User: The target is Cupin from Acidimicrobiaceae bacterium: MKVSEKSADGPLVRRIEDSDEENWSNNDGLIVRWWTLLSKDRTPSSGLTAGIAEIPVDAVAPERGHSHDQNEIYFILEGEGTLHTKTGKKHVIKGDAIFLPGGEEHHITNTGLETLKLLYVFDTDSFDDVEYVPPCP
The starting antibody Fv, numbered sequentially along each chain: VH: EVQLQQSGAELVKPGSSVKISCKTSGDNVDRAVINWVKQSHGKSLEWIGNIRLYNGKTRYNQKFKGKATLTVDKSSSTAYIQLNSLTSEDSAVYYCARRIYSPRLLARGTLKYWGQGTTLTVSS VL: DIVMTQSPASLSASVGDTVTITCRASEFGFIAVTWYQQKQGGSPQLLVYATSNLADAVPSRFSGSGSGTQFSLKINRLQPEDFGTYYCQHAFYVYTAFGGGTKLEIK

Predicted starting complex, target first:
Amino acid sequence: MKVSEKSADGPLVRRIEDSDEENWSNNDGLIVRWWTLLSKDRTPSSGLTAGIAEIPVDAVAPERGHSHDQNEIYFILEGEGTLHTKTGKKHVIKGDAIFLPGGEEHHITNTGLETLKLLYVFDTDSFDDVEYVPPCP
Amino acid sequence: EVQLQQSGAELVKPGSSVKISCKTSGDNVDRAVINWVKQSHGKSLEWIGNIRLYNGKTRYNQKFKGKATLTVDKSSSTAYIQLNSLTSEDSAVYYCARRIYSPRLLARGTLKYWGQGTTLTVSS
Amino acid sequence: DIVMTQSPASLSASVGDTVTITCRASEFGFIAVTWYQQKQGGSPQLLVYATSNLADAVPSRFSGSGSGTQFSLKINRLQPEDFGTYYCQHAFYVYTAFGGGTKLEIK
């Protein structure tokens, strides 16, 4: 008899050294690095996918961002930057919470003097659910 | 092990409709995303769209909106593509495929598991 | 939409040769490439994913590389079983596209 799969029965504590670093780079250098801390395909969790992203001072700033169906939160942990959306730019600093509705074209760039570090959270079980859509011309 | 089994070849008349099935099994079947790909006369591959097995959510290549309709039967782990208003230009091999499950973001969209293909011939 | 331009369209080579197939994306940014091999009468088979990772059971004579908009598949010491058609695909975005293919023929 197959028992129903469940997420974690109690609190789950994760830290960066529990995850492999992932990154995106182009010919000009690093754009962003991150560590997925909570995701149902890797951890006994559900309902939320979360991790830490870092954008160094010298990171490459892409011209346009992306969108996805999931709602997303950024929380700025260190540094400062610029949030880019289709309607404009907004300066963001440590302690800011950012709500990104599903479908919103977005990206964030480091415009400060130290590494921009943020928590990201998706309202879905797994990072595997997140499908990235390119910006419209 | 992941497997995809497609329904057999179809010979149909112009103006009709056809429905091709793709039954999947194996690891992560409850979260399977079934992609459909068209290949005309051994030419390039064209992505038609995908569908999530567990909730039926679809995405379509704009070129195929109105031509193709993707559906699922969750209880049988089967995805379907229905092609409407068939013309000779719809004659092709149609594949279903499941994407890789990888923690790497850059692997998204990679189609690791493929069905055997279904040949559709539209002829008067 | 991102267009993948693959070259050459066809290529003749001898057993033992080293060949390189290229794929160019119409835009730079968040792009990685997947390579597929399709033999006559068969389905496409995954060869390389995330630009440079070999799929299971793929011989090490295959390698993928690239960044930005320029990507390559290299086959060292070509074997008789390597002839067929090779396709690239951009792998990050959900609205994906394939290159036009490269038919590799043995001389």

Advisor: All structures and binding effects here are inferred by computation, not observed in experiments.

User: If I introduce VH P103I and VL Y93I, does binding go down?

Advisor: Yes, it is predicted to drop sharply. In the parent, VH P103 in CDR-H3 rests against target R42 and hydrogen-bonds to it through the backbone, while VL Y93 in CDR-L3 lies against target Y132, V133 and P134. The variant has no reliable pose, and neither edit can be singled out.

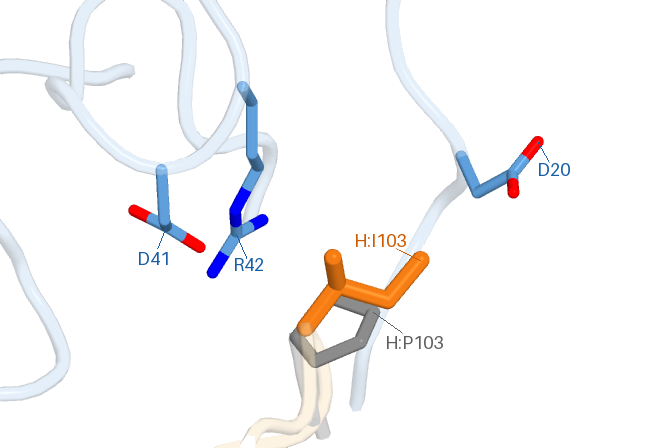
VH P103I, laid onto the parent's pose near target D20, D41 and R42, with the old side chain gray, the new one orange and target residues blue. In every panel, a dashed line is a polar contact in that particular model; the text follows the consensus of the predictions, so the two can differ.

User: Does VH P103D alone do anything to binding?

Advisor: Yes, it strengthens predicted binding. The aspartate still sits against target R42 and replaces the backbone hydrogen bond with a salt bridge, so complementary charge probably explains the gain. This becomes the parent.

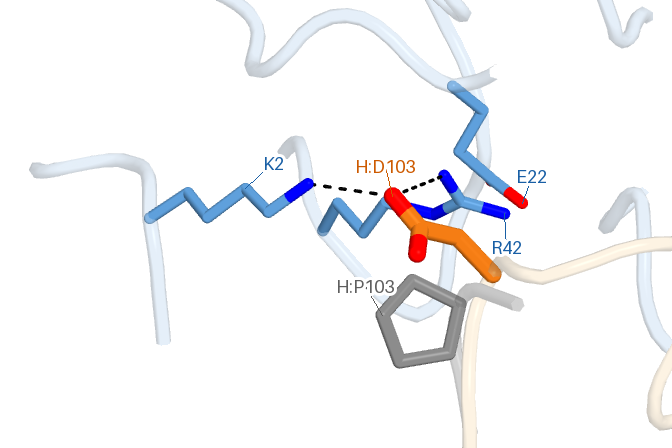
VH P103D with target K2, E22 and R42.

User: What happens when the binder carries VH L105P, VL F30Y and VL S52D?

Advisor: Binding probably deteriorates a great deal. VH L105 in CDR-H3 nestles against target W34, F127 and Y132 and makes a backbone hydrogen bond to target E22. Proline, shorter and lacking a backbone NH, keeps only W34. VL Y30 in CDR-L1 retains target W24 and P62 and adds I31, while VL D52 in CDR-L2 newly grazes target N27. Losing the leucine is a plausible cause, though untested alone. The parent stays.

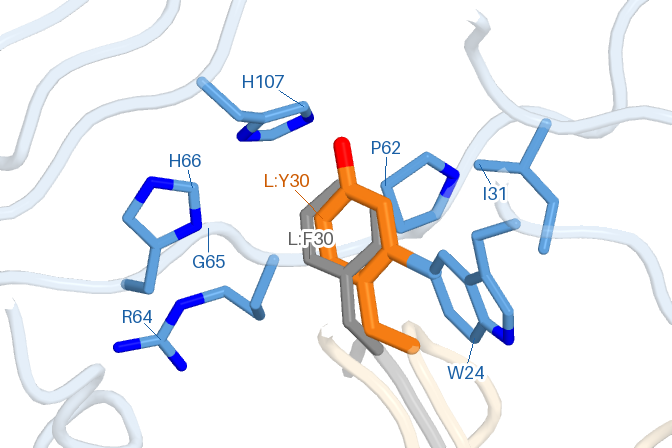
VL F30Y with target W24, I31, P62, R64, G65, H66 and H107.

User: If I introduce VH R108K, does binding go down?

Advisor: No, it holds steady in the prediction. Both side chains at this CDR-H3 position hydrogen-bond to the backbone of target F127 and V130. Lysine trades contact with target D128 for Y132 and avoids the nearby like charge of target R42, but VH L105 loses its bond to target E22. These changes may cancel, and the parent stays.

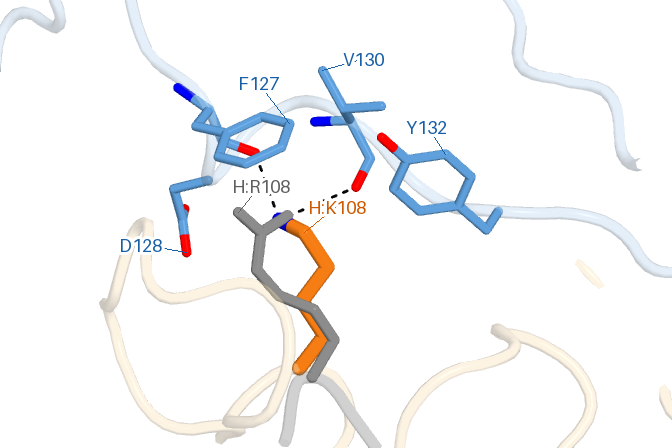
VH R108K with target F127, D128, V130 and Y132.

User: Does VH R108K do anything together with VL G29R and VL F30Y?

Advisor: Yes, the combination strengthens modelled binding. VH K108 keeps the backbone bonds and lies against target F127 and Y132. In CDR-L1, VL R29 brushes target P62, R64 and P135, where glycine only brushes P62. VL Y30 holds target W24 and P62, and VL F28 gains target A61. Since the lysine alone is neutral, the VL edits probably contribute, but their shares are unknown. All three enter the parent.

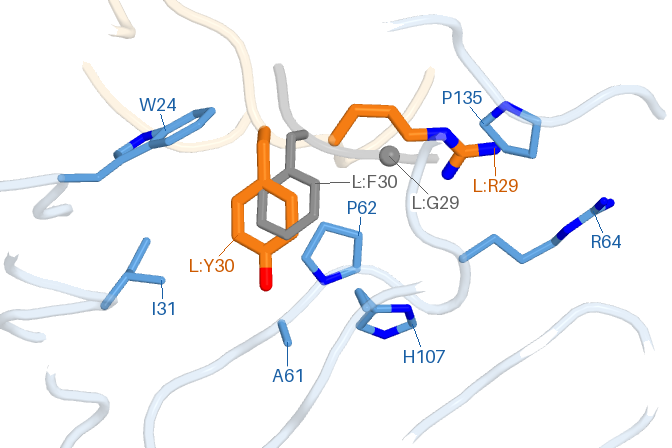
VL F30Y and VL G29R with target W24, I31, A61, P62, R64, H107 and P135.

User: What happens to binding with VL F92Q?

Advisor: It probably deteriorates badly. This CDR-L3 phenylalanine leans on target Y132, whereas glutamine only skims target W24. VH K108 also loses Y132, and VL F28 loses target V60 and A61. A polar side chain seems a poor fit for this aromatic patch, so the parent stays.

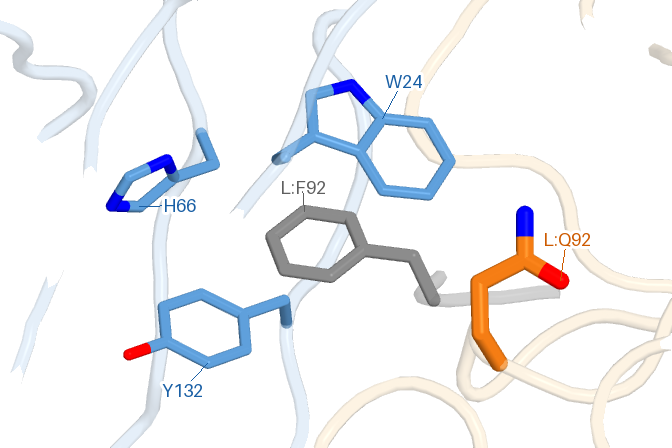
VL F92Q with target W24, H66 and Y132.

User: If I introduce VL Y30R, does binding go down?

Advisor: Yes, the predicted drop is large. Tyrosine covers target W24 and P62, and with arginine no dependable pose emerges. Phenylalanine makes those same contacts, which suggests the site prefers a ring to a flexible, charged chain. The tyrosine stays.

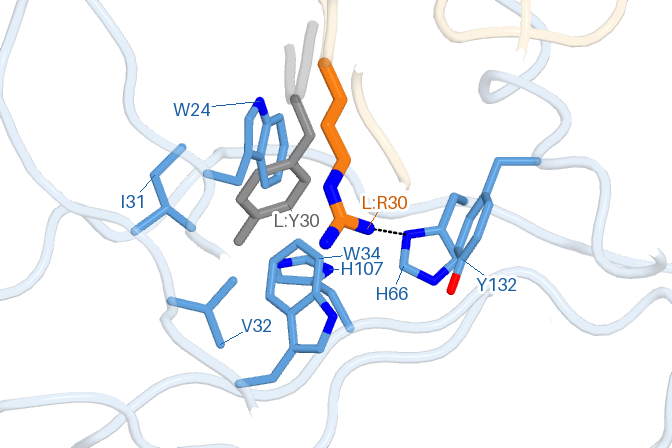
VL Y30R with target W24, I31, V32, W34, H66, H107 and Y132.

User: Does VH R31M do anything to binding?

Advisor: Yes, it weakens predicted binding. The CDR-H1 arginine forms a salt bridge with target D129, while methionine merely grazes target S126 and D128. VH R52 gains a bridge to D128, but VH R104 loses one to target E22. This acidic stretch appears to favor a positive partner, and the arginine stays.

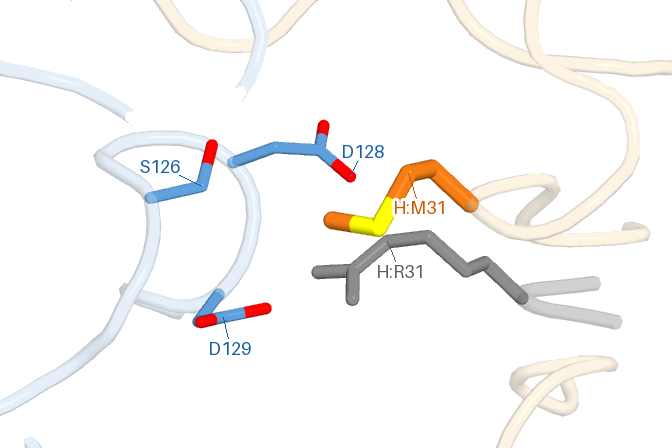
VH R31M with target S126, D128 and D129.

User: What happens when the binder carries VH S102D?

Advisor: Binding probably deteriorates severely. VH S102 in CDR-H3 hydrogen-bonds through its backbone to target D128. The variant has no trustworthy pose, but repulsion between the two aspartates is a reasonable guess. The parent stays.

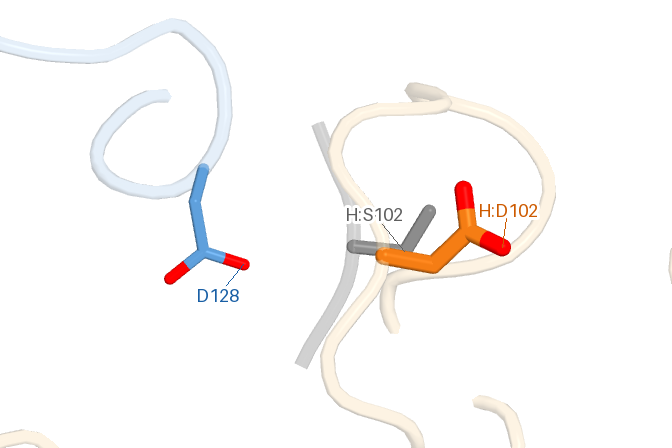
VH S102D, laid onto the parent's pose beside target D128.

User: If I introduce VH N55T and VH Y101P, does binding go down?

Advisor: No, it is predicted to go up. VH position 55 in CDR-H2 makes no lasting target contact before or after. VH Y101 in CDR-H3 hydrogen-bonds to target D41 and touches target D128, and proline gives up both. The contacts don't explain the gain. Proline might stiffen the loop, but neither edit is isolated. Both join the parent.

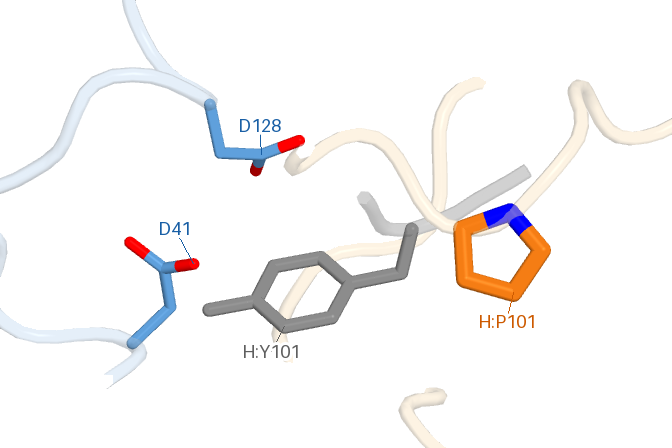
VH Y101P with target D41 and D128.

User: Does VL Y95A do anything to binding?

Advisor: Yes, it greatly weakens computed binding. The CDR-L3 tyrosine lies over target V133 and P134, and alanine seems too short to reach them. VL Y30 also loses a hydrogen bond to target H107. The parent is unchanged.

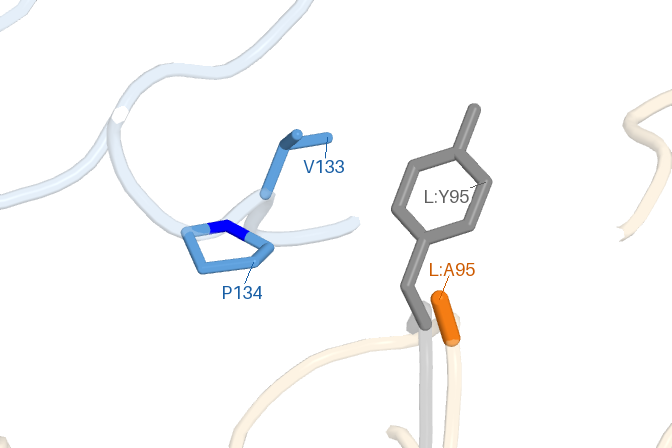
VL Y95A with target V133 and P134.

User: What happens with VH L105F and VL V94A?

Advisor: Binding probably deteriorates. VH F105 keeps the leucine's contacts with target W34, F127 and Y132, adding W24 and a backbone hydrogen bond to E22. VL A94 in CDR-L3 keeps its backbone pairing with target Y132 but loses the valine's contact with target E131. Crowding by the ring or loss of the valine could each be responsible. Neither edit is kept.

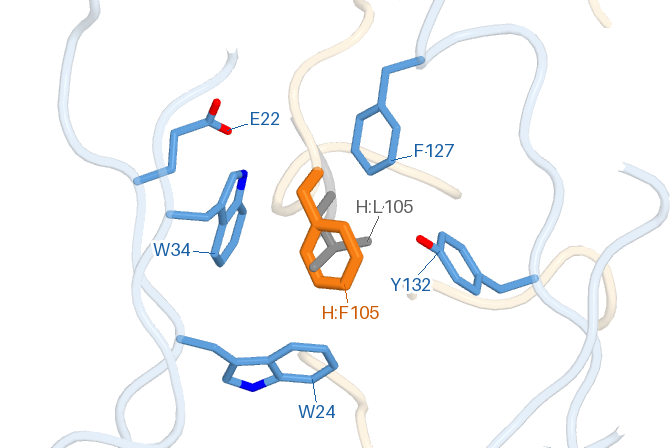
VH L105F with target E22, W24, W34, F127 and Y132.

User: If I introduce VH K57Q, does binding go down?

Advisor: Yes, it drops steeply in the model. This CDR-H2 lysine forms a salt bridge with target D69, and the glutamine variant has no reliable pose. The charge seems to matter, so the lysine stays.

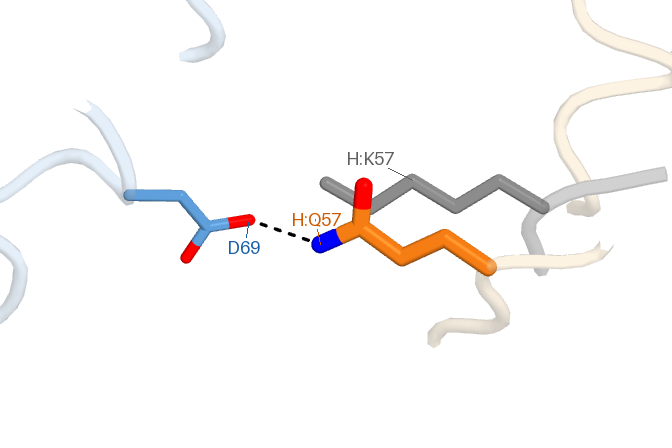
VH K57Q with target D69.

User: Does VH K108A do anything to binding?

Advisor: Yes, it is predicted to weaken it markedly. Alanine loses the lysine's bonds to the backbone of target F127 and V130 and its contact with F127 and Y132. VH R99 also loses a salt bridge to target D128. The parent stays.

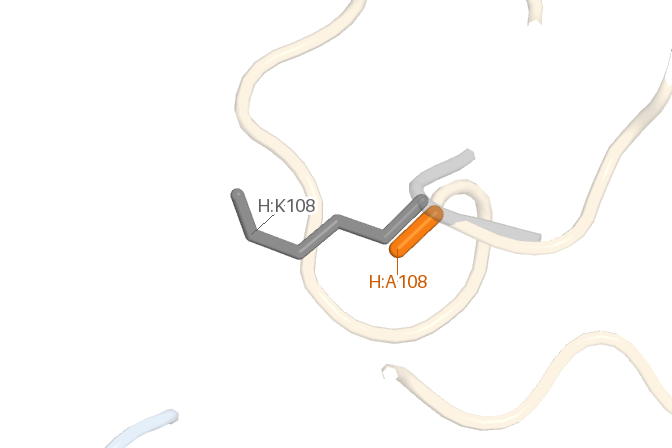
VH K108A, with the old binder laid onto the new pose and no target residue close enough to draw.

User: What happens when the binder carries VH K108G?

Advisor: Binding probably deteriorates sharply here too. Glycine loses the same contacts, and new hydrogen bonds from VH N50 and VH R52 to target E131 and D129 don't compensate. Arginine and lysine both fare far better, suggesting a need for a long side chain that donates hydrogen bonds. The lysine stays.

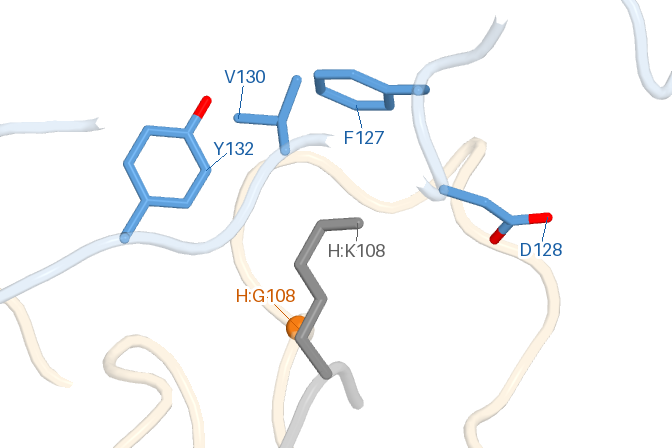
VH K108G with target F127, D128, V130 and Y132.

User: If I introduce VH G109Q, does binding go down?

Advisor: No, predicted binding goes up. Neither residue at this CDR-H3 position makes steady contact with the target, though VH R52 gains a hydrogen bond to the backbone of target D129. The effect may be indirect, through loop shape. The edit is kept.

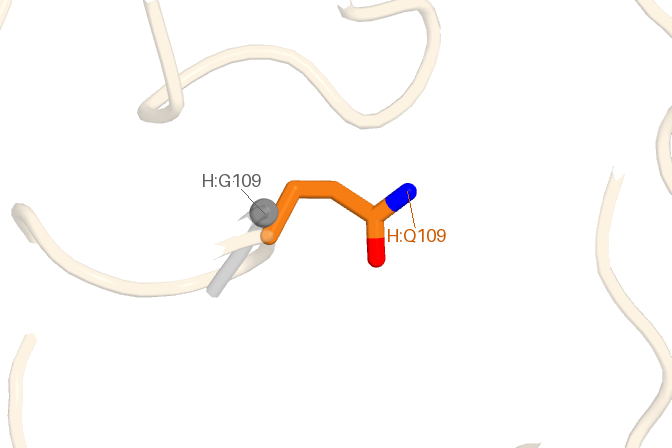
VH G109Q, with no target residue close enough to draw.

User: Which design is best overall?

Advisor: The one carrying VH N55T, Y101P, P103D, R108K and G109Q with VL G29R and F30Y. It is predicted to bind far better than the start, with a confidently modelled interface.

Its sequence is: VH: EVQLQQSGAELVKPGSSVKISCKTSGDNVDRAVINWVKQSHGKSLEWIGNIRLYTGKTRYNQKFKGKATLTVDKSSSTAYIQLNSLTSEDSAVYYCARRIPSDRLLAKQTLKYWGQGTTLTVSS VL: DIVMTQSPASLSASVGDTVTITCRASEFRYIAVTWYQQKQGGSPQLLVYATSNLADAVPSRFSGSGSGTQFSLKINRLQPEDFGTYYCQHAFYVYTAFGGGTKLEIK

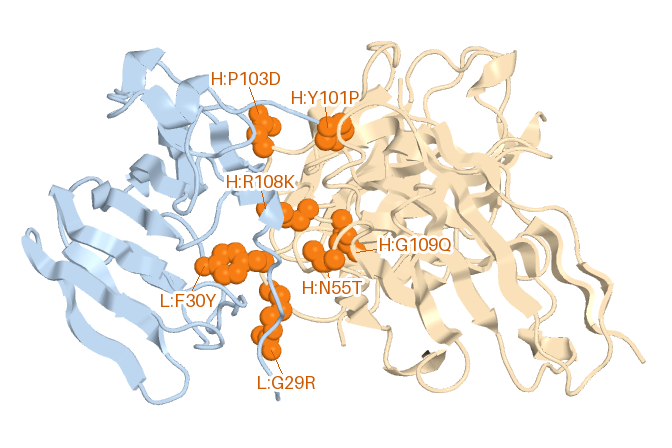
The whole final complex, with the target pale blue, the binder pale orange and side chains that differ from the start as orange spheres.

User: What does this target want from a binder?

Advisor: The predictions favor charge matched to each patch. VH R52, K57, R59 and R99 meet the acidic target D69 and E131, while VH D103 pairs with target R42. VH R31 is also favored over methionine, although it makes no steady contact in the final model. VH position 108 suits lysine or arginine, reaching the backbone of target F127 and V130.

They also favor hydrophobic cover. VH L105 and L106 sit against target W24, W34, F127 and Y132. Aromatic rings at VL 30, 92, 93 and 95 cover target W24, P62 and the stretch from Y132 to P134, and VL V94 pairs its backbone with Y132.

The predictions argue against removing the charge at VH 57, placing an acid at VH 102, shortening VH 108, or replacing the rings at VL 30, 92 and 95 with charged, polar or tiny side chains. Positions with no direct contact, such as VH 109, can still be worth varying.